# Side-chain swaps in a nanobody against a bacterial effector-associated domain-containing protein

Target, a bacterial effector-associated domain-containing protein (possibly one domain of it): MASTNDLSQRHQQIQLLFADDNISEAIKRLMDFVRDFSRDNADDLNEVIVISASYNRLNKAERRGTTGFDEIELRRNKLLYQALALMDGVIA

Starting nanobody, numbered sequentially along the chain: EVQLVESGGGLVQAGGSLRLSCAASGSIFIIIRAGWYRQAPGKQRVVVASIYRSGSAQYSNSVKGRFTISRDNAKNTVYLQMNSLKPEDTAVYYCWLLALGRRFYWGQGTQVTVSS

The predicted pose of the binder on its target:
């Protein structure tokens, strides 16, 4: 059972992983965070899966060079915003 | 309230260098990502470079190898070192910041003019 202190610490840790471009670890911990703390678990877990898939598609598009840099950067900021918003919703 | 102040723009000869700065004033949260856009006359705004808190940086192909983005987290300041400048780099340069709390900020821009 997670404590309020544990929730706050894990929330901060995940945000810093995103901030440090450690996206793979951030998403892994985001999944656990949602599993442990979300009141609407199924919908929030589905959103993490969508976020993860979107990052994978973004990385693939970037490696292949088929998507312009402006679009890559726009998608990156939108995904970061979505991940941060999901966590805010979980702790509210 | 947070305001972004860009500096370092100006007129420079082709082949020259400029260093742009973007300082955030006011209440400061952790900056997740920061970057620079530019807009040339009559053209759409395009991304130049971006940087994560860790220093992981991304560049458009048009500036890769010539421009370097950096940040000073203690000062909440982002820099763009522009070397080997070309007339095609002439534009208004805008900085932007994405901070914790899902707050996105952008500046009013600084003019860079590169003469041949």
């Amino acid at each position: 059972m997670a404590s309020t202190n544990d929730l706050s610490q894990r929330h901060q840790q995940i945000q810093l992983l995103f901030a440090d471009d450690n996206i793979s670890e951030a998403i892994k911990r985001l999944m656990d965070f949602v599993r442990d703390f979300s009141r609407d678990n199924a919908d929030d877990l589905n959103e993490v899966i969508v976020i993860s898939a979107s990052y994978n598609r973004l990385n693939k598009a970037e490696r292949r060079g088929t998507t312009g840099f402006d679009e890559i950067e726009l998608r990156r900021n939108k995904l970061l915003y979505q991940a941060l918003a999901l966590m805010d919703g979980v702790i509210a | 309230e947070v305001q972004l102040v860009e500096s370092g723009g100006g007129l420079v000869q082709a082949g020259g260098s400029l260093r742009l700065s973007c300082a955030a004033s006011g209440s400061i949260f952790i900056i997740i990502r920061a970057g620079w856009y530019r807009q040339a006359p009559g053209k759409q705004r395009v991304v130049v470079a971006s940087i994560y808190r860790s220093g992981s940086a991304q560049y458009s192909n048009s500036v890769k190898g010539r421009f370097t983005i950096s940040r000073d987290n203690a000062k909440n300041t982002v820099y763009l070192q522009m070397n080997s400048l070309k007339p095609e780099d002439t534009a208004v340069y805008y900085c932007w910041l994405l901070a914790l709390g899902r707050r996105f900020y952008w500046g009013q821009g600084t003019q860079v003019t590169v003469s041949s």

All structures and effects on binding described here were computed, not measured.

1. Ile32→Asp in CDR1, together with Tyr52→Ser in CDR2, was predicted to weaken binding greatly relative to the starting nanobody, which served as the reference. Ile32 had rested against the target's Ala19 and Leu84, and Tyr52 against its Ala19, Asp21 and Arg76. The mutant could not be placed reliably on the target. A charge beside nonpolar residues and the loss of a ring were both plausible causes.

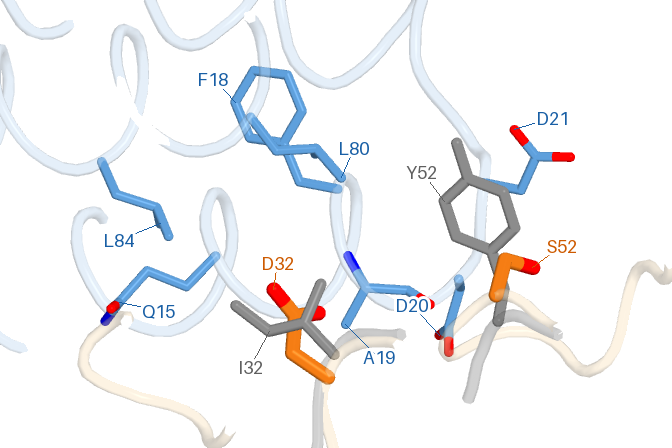
Tyr52→Ser and Ile32→Asp near the target's Ala19, Asp21 and Leu84, with the mutant laid onto the reference pose (old side chains gray, new ones orange, target residues blue). Each close-up shows one of several predicted models, with close polar atoms joined by dashes; some don't hold up in repeat predictions, and the text doesn't count them.

2. Pairing Ile30→Val in CDR1 with Gln58→Glu in CDR2 was predicted to weaken binding sharply, and the modelled pose became uncertain. Ile30 had only grazed the target's Leu16, while Gln58 had lain against its Phe69. A glutamate there may have been repelled by the target's nearby Asp21 and Glu73, although the two swaps could not be judged separately.

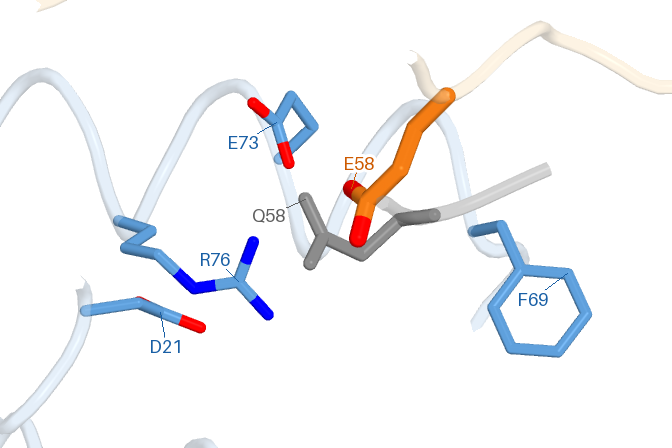
Gln58→Glu with the target's Asp21, Phe69, Glu73 and Arg76.

3. Tyr52→Phe was predicted to strengthen binding. The new ring kept the same neighbors on the target, Ala19, Asp21 and Arg76, so the contacts did not explain the gain. The tyrosine hydroxyl had shown no hydrogen bond to the target, and removing it perhaps spared the cost of burying a polar group. This mutant became the reference.

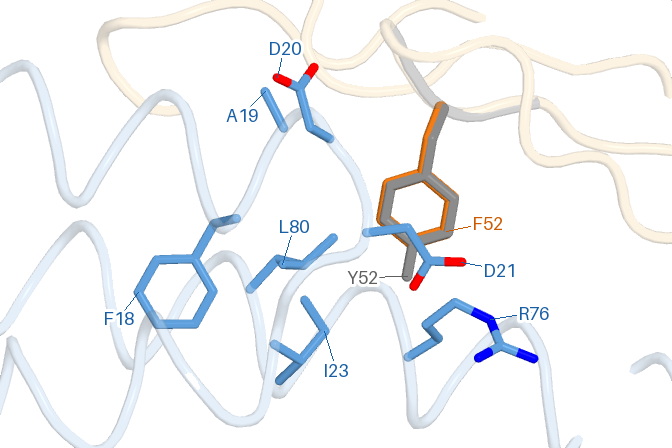
Tyr52→Phe among the target's Ala19, Asp21, Arg76 and Leu80.

4. A mutant with Tyr59→Ile in CDR2 and Phe104→Ile in CDR3 was predicted to bind more weakly. Position 59 only brushed the target's Phe69 with either side chain. Phe104 had leaned on the target's Asn77, whereas Ile104 found no steady partner. New contacts, from the binder's Ile30 to the target's Leu16 and from Gln58 to the target's Glu73, apparently did not compensate.

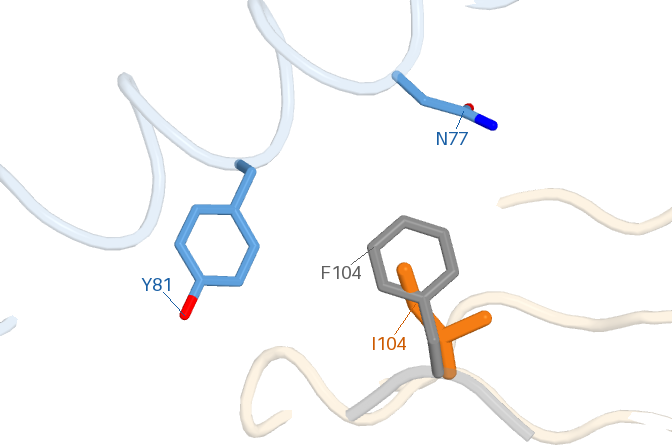
Phe104→Ile beside the target's Asn77 and Tyr81.

5. On its own, Ile32→Ala was predicted to weaken binding greatly. Alanine still touched the target's Ala19 but no longer reached Leu84. The binder's Ser56 and Arg102 also lost their packing against the target's Asp21 and Ala85, respectively, though Arg53 gained contact with the target's Leu16. In this background, the smaller side chain probably left the nonpolar patch around Leu84 poorly covered.

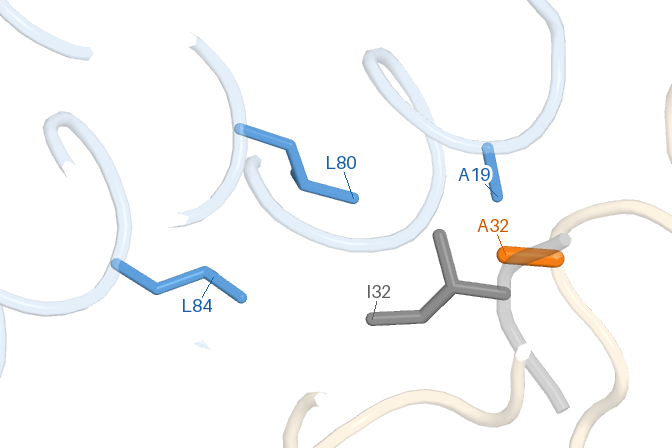
Ile32→Ala with the target's Ala19, Leu80 and Leu84.

6. Ser54→Leu in CDR2 plus Arg102→Tyr in CDR3 weakened predicted binding. Leucine stayed against the target's Asp20 but could not make serine's hydrogen bond to that residue's backbone. Tyr102 retained arginine's contacts with the target's Tyr81, Leu84 and Ala85, and replaced the salt bridge to Asp88 with hydrogen bonds to Asp88 and the Leu84 backbone. The binder's Ile32, meanwhile, lost touch with Leu84. Either swap could have been responsible.

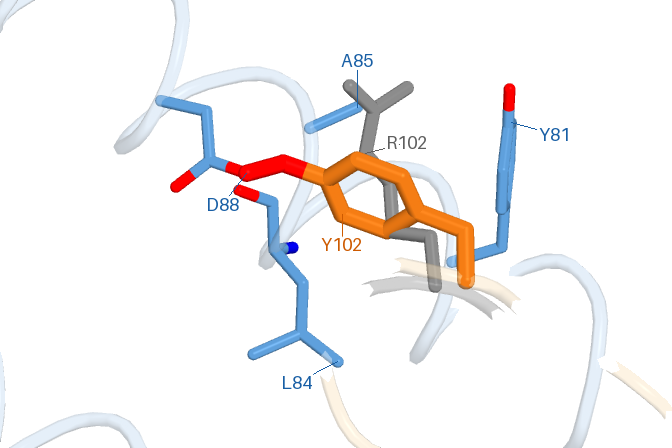
Arg102→Tyr against the target's Tyr81, Leu84, Ala85 and Asp88.

7. Combining Ile30→Val with Phe52→Trp was predicted to weaken binding severely. Val30 lost the faint contact with the target's Leu16. Tryptophan kept phenylalanine's partners, extended to the target's Phe18, Ile23 and Leu80, and hydrogen-bonded to Asp21, while the binder's Ser56 no longer nestled against Asp21. The larger ring may have crowded the site, though the valine could also have contributed. Touching more of the target did not ensure a better prediction.

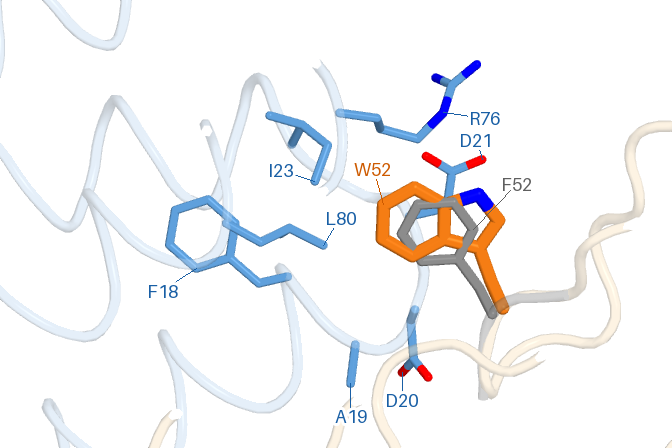
Phe52→Trp among the target's Phe18, Ala19, Asp21, Ile23, Arg76 and Leu80.

8. Phe104→Ile, this time alone, was predicted to weaken binding greatly. The side chain left the target's Asn77 for Tyr81 and Leu84. Elsewhere, the binder's Ile32 lost Leu84, Val47 lost its backbone hydrogen bond to the target's Asp70, and Ser54 lost its bond to the target's Asp20 backbone. Such scattered losses suggested that the phenyl ring helped seat the whole nanobody. Why the same swap cost less in mutant 4 was unclear.

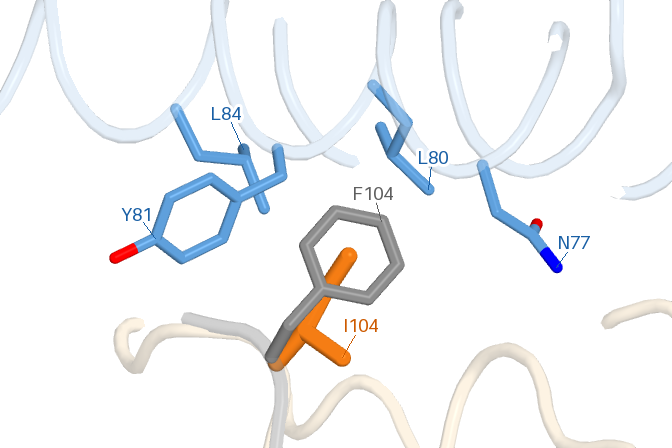
Phe104→Ile near the target's Asn77, Tyr81 and Leu84, with the reference binder laid onto the mutant's pose.

9. Two CDR2 swaps, Ser54→Asn and Gln58→Arg, were together predicted to strengthen binding. Asn54 preserved serine's interactions with the target's Asp20 and added a hydrogen bond from its own backbone. Arg58 stayed against the target's Phe69 and formed salt bridges with Asp21 and Glu62, which may have outweighed its closeness to the target's positive Arg76. Neither swap could be credited alone, and both were carried into the new reference.

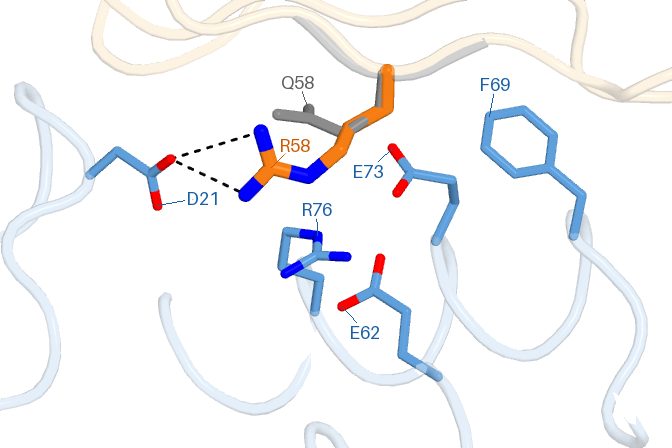
Gln58→Arg with the target's Asp21, Glu62, Phe69, Glu73 and Arg76.

10. Ile30→Thr with Arg58→Glu was predicted to weaken binding drastically, and no dependable pose emerged. Reversing the charge at 58 removed the basis of the salt bridges to the target's Asp21 and Glu62 and probably introduced repulsion. This agreed with mutant 2, but once again Ile30, at the edge of the target's Leu16, had changed too.

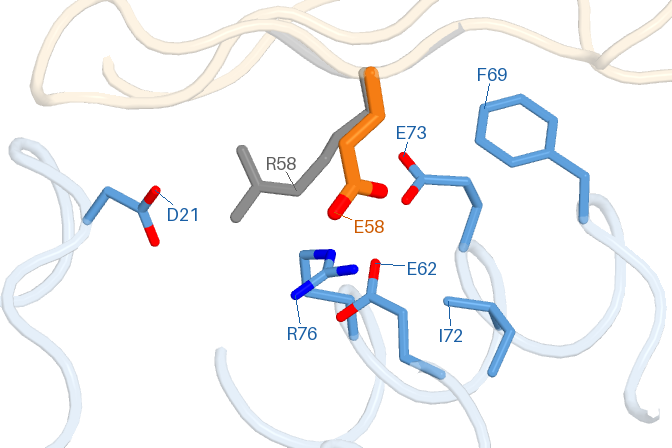
Arg58→Glu near the target's Asp21, Glu62, Phe69 and Glu73, with the mutant laid onto the reference pose.

11. Predicted binding was far weaker with the CDR2 swaps Phe52→Asn and Tyr59→Asp, and the mutant's position on the target was unresolved. A small amide probably could not replace the ring lying against the target's Ala19, Asp21 and Arg76. Tyr59 had hardly met the target's Phe69, but aspartate there added negative charge near an acidic surface and may also have hurt.

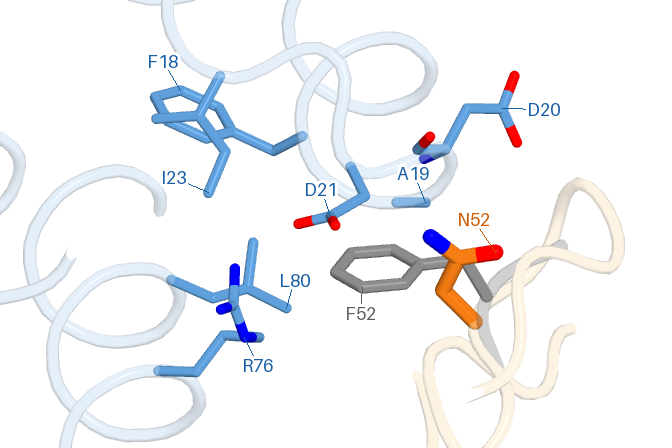
Phe52→Asn with the target's Ala19, Asp21, Arg76 and Leu80.

12. Arg53→Asn and Ser56→Asp, both in CDR2, were predicted to weaken binding greatly. Asn53 kept the backbone-to-backbone hydrogen bond with the target's Ala19 but gave up the salt bridge to Asp20. Ser56 had hydrogen-bonded to the target's Asp21; Asp56 made no lasting contact, plausibly because the carboxylates repelled each other. The binder's Phe52, Asn54 and Leu98 also lost interactions with the target's Ala19, Asp20 and Leu80, respectively.

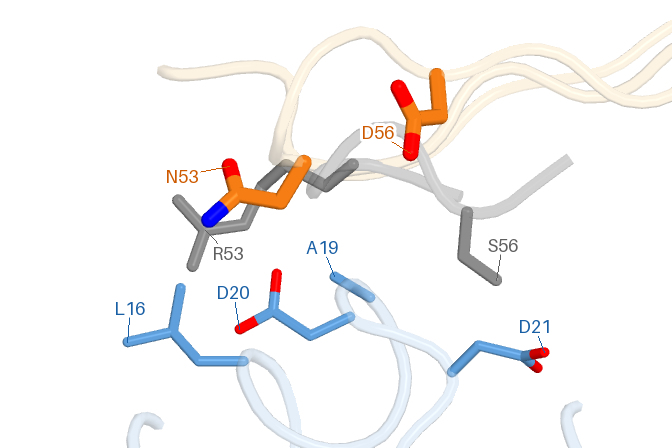
Arg53→Asn and Ser56→Asp beside the target's Ala19, Asp20 and Asp21.

13. Ala99→Leu in CDR3 left predicted binding essentially unchanged. Neither side chain made steady contact with the target, so the extra nonpolar bulk apparently had nothing to engage. The reference kept its alanine.

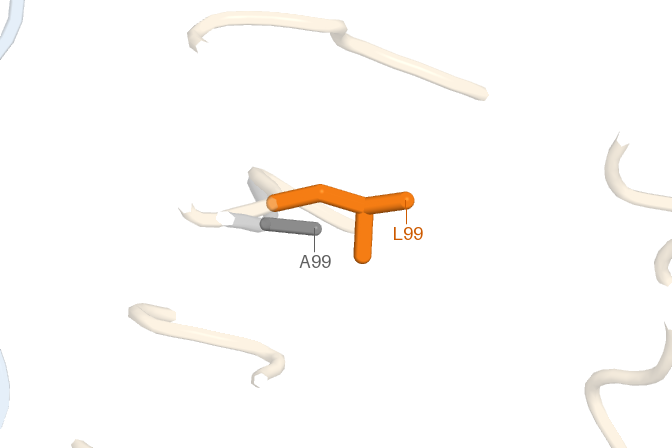
Ala99→Leu, with no target residue close enough to be drawn.

14. Ile32→Ala combined with Arg102→Pro was predicted to strengthen binding. Ala32 again touched the target's Ala19 without reaching Leu84. Proline gave up the salt bridge to the target's Asp88 but stayed against Tyr81, Leu84 and Ala85. The binder's Leu100, Phe104 and Arg58 gained contacts with the target's Leu84, Asn77 and Glu73, respectively. Proline may have shaped CDR3 so that Leu100 covered what Ile32 had vacated, which would explain the contrast with mutant 5, although CDR2 also differed between the two. This mutant became the reference.

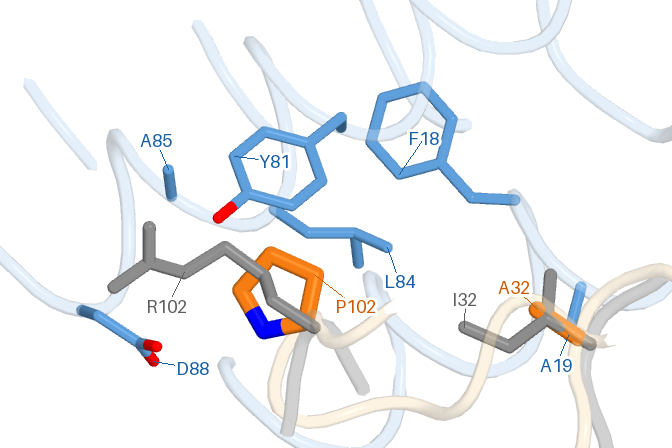
Arg102→Pro and Ile32→Ala with the target's Ala19, Tyr81, Leu84, Ala85 and Asp88.

15. The single swap Arg53→Phe was predicted to weaken binding. Position 53 kept its packing and backbone hydrogen bond with the target's Ala19, but the salt bridge to Asp20 disappeared, and the binder's Phe52 lost touch with Ala19. Together with mutant 12, this suggested that the positive charge mattered here.

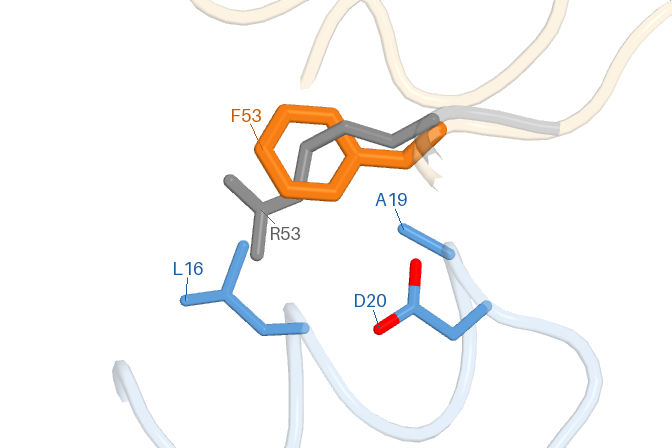
Arg53→Phe near the target's Leu16, Ala19 and Asp20.

16. Arg33→Phe in CDR1 made little difference to predicted binding. Arginine had formed a salt bridge with the target's Glu73 and a hydrogen bond with Asn77, but lay close to the like-charged Arg76. Phenylalanine instead rested on Arg76, Asn77 and Leu80. The binder's Phe52 gained contact with Leu80, Arg58 shifted its packing from Glu73 to Arg76, and Val47 lost its hydrogen bond to the target's Asp70. Packing and relief from repulsion seemingly balanced the lost polar bonds. Arg33 was retained.

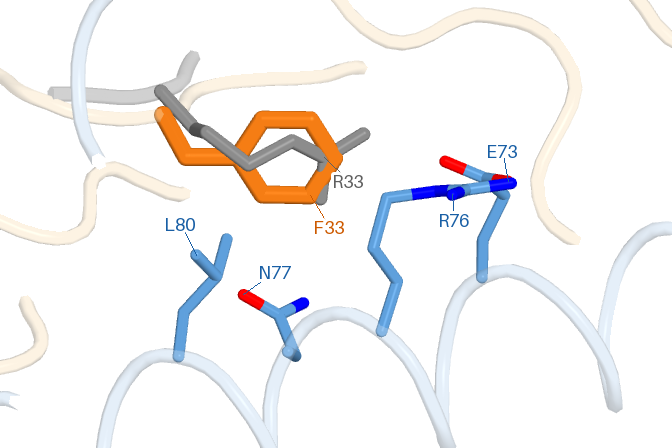
Arg33→Phe with the target's Glu73, Arg76, Asn77 and Leu80.

17. Arg33→Thr, accompanied by the reversion Asn54→Ser, was predicted to weaken binding. Threonine scarcely reached the target's Asn77 and Leu80, offering neither arginine's polar bonds nor phenylalanine's bulk. Ser54 still bonded to the target's Asp20 backbone, but the hydrogen bond from its own backbone was gone. The binder's Phe52 picked up contacts with Asp20 and Leu80, apparently too little to offset these losses.

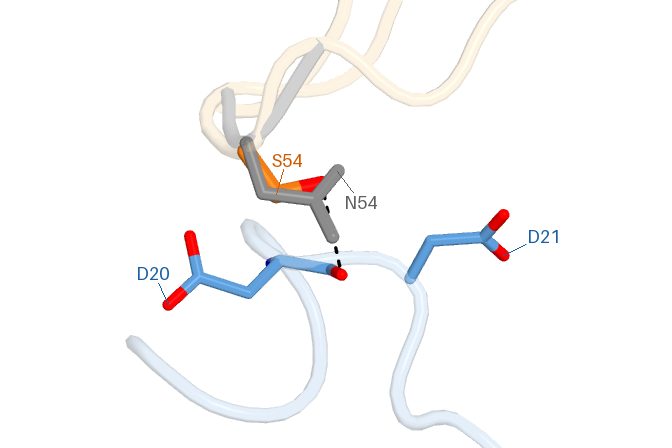
Asn54→Ser beside the target's Asp20 and Asp21.

18. Ala32→His was predicted to weaken binding. Histidine kept the contact with the target's Ala19 and reached Leu84, but the binder's Leu100 lost both Leu84 and the target's Gln15. The bulkier, more polar ring probably displaced a leucine better suited to that surface.

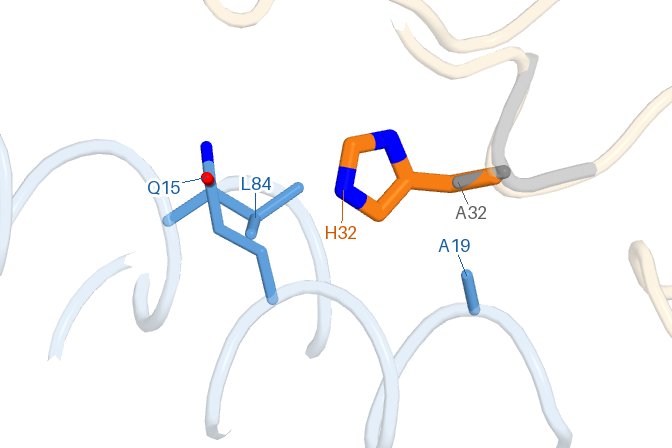
Ala32→His with the target's Gln15, Ala19 and Leu84.

The best design overall was mutant 14, carrying Ile32→Ala, Tyr52→Phe, Ser54→Asn, Gln58→Arg and Arg102→Pro. It was predicted to bind far more strongly than the starting nanobody, with a confidently modelled interface.

Final nanobody: EVQLVESGGGLVQAGGSLRLSCAASGSIFIIARAGWYRQAPGKQRVVVASIFRNGSARYSNSVKGRFTISRDNAKNTVYLQMNSLKPEDTAVYYCWLLALGPRFYWGQGTQVTVSS

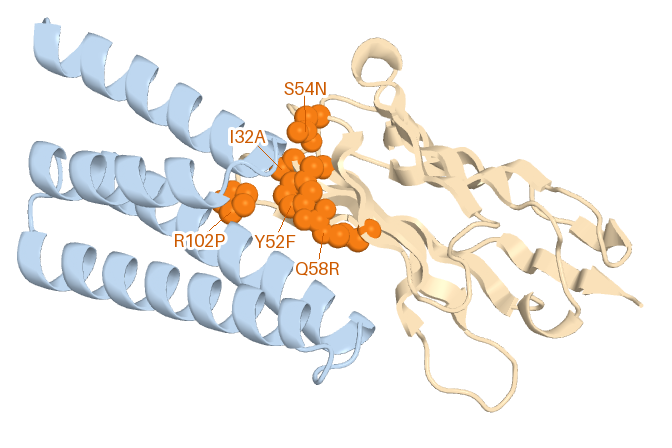
The whole final complex, with the target pale blue, the binder pale orange and the side chains that differ from the start as orange spheres.

Against this target, the predictions favored a CDR2 matched to the acidic Asp20, Asp21 and Glu62: arginines at binder positions 53 and 58, and small hydrogen-bonding residues such as Asn54 and Ser56. Phenylalanine was the preferred ring at 52. Position 33 appeared to need a large side chain, arginine or phenylalanine, to reach the target's Arg76, Asn77 and Leu80. The binder's Val46, Val47, Ser50 and Ser60 met the target's Phe69, Asp70 and Glu73, but were never varied.

Along the target's helical stretch from Asn77 to Ala85, the predictions favored nonpolar cover from the binder's Trp96, Leu98, Leu100, Pro102 and Phe104, and the salt bridge to the target's Asp88 was dispensable in that arrangement. Alanine at binder position 32 was favored only in the design where Pro102 was present and Leu100 covered the target's Leu84.

The predictions argued against Phe53, Ile104 and His32 in the binder, each tested alone. With less certainty, because the swaps came in pairs, they also disfavored replacing Ile30, small polar residues or tryptophan at 52, and acidic side chains at 32, 56, 58 or 59.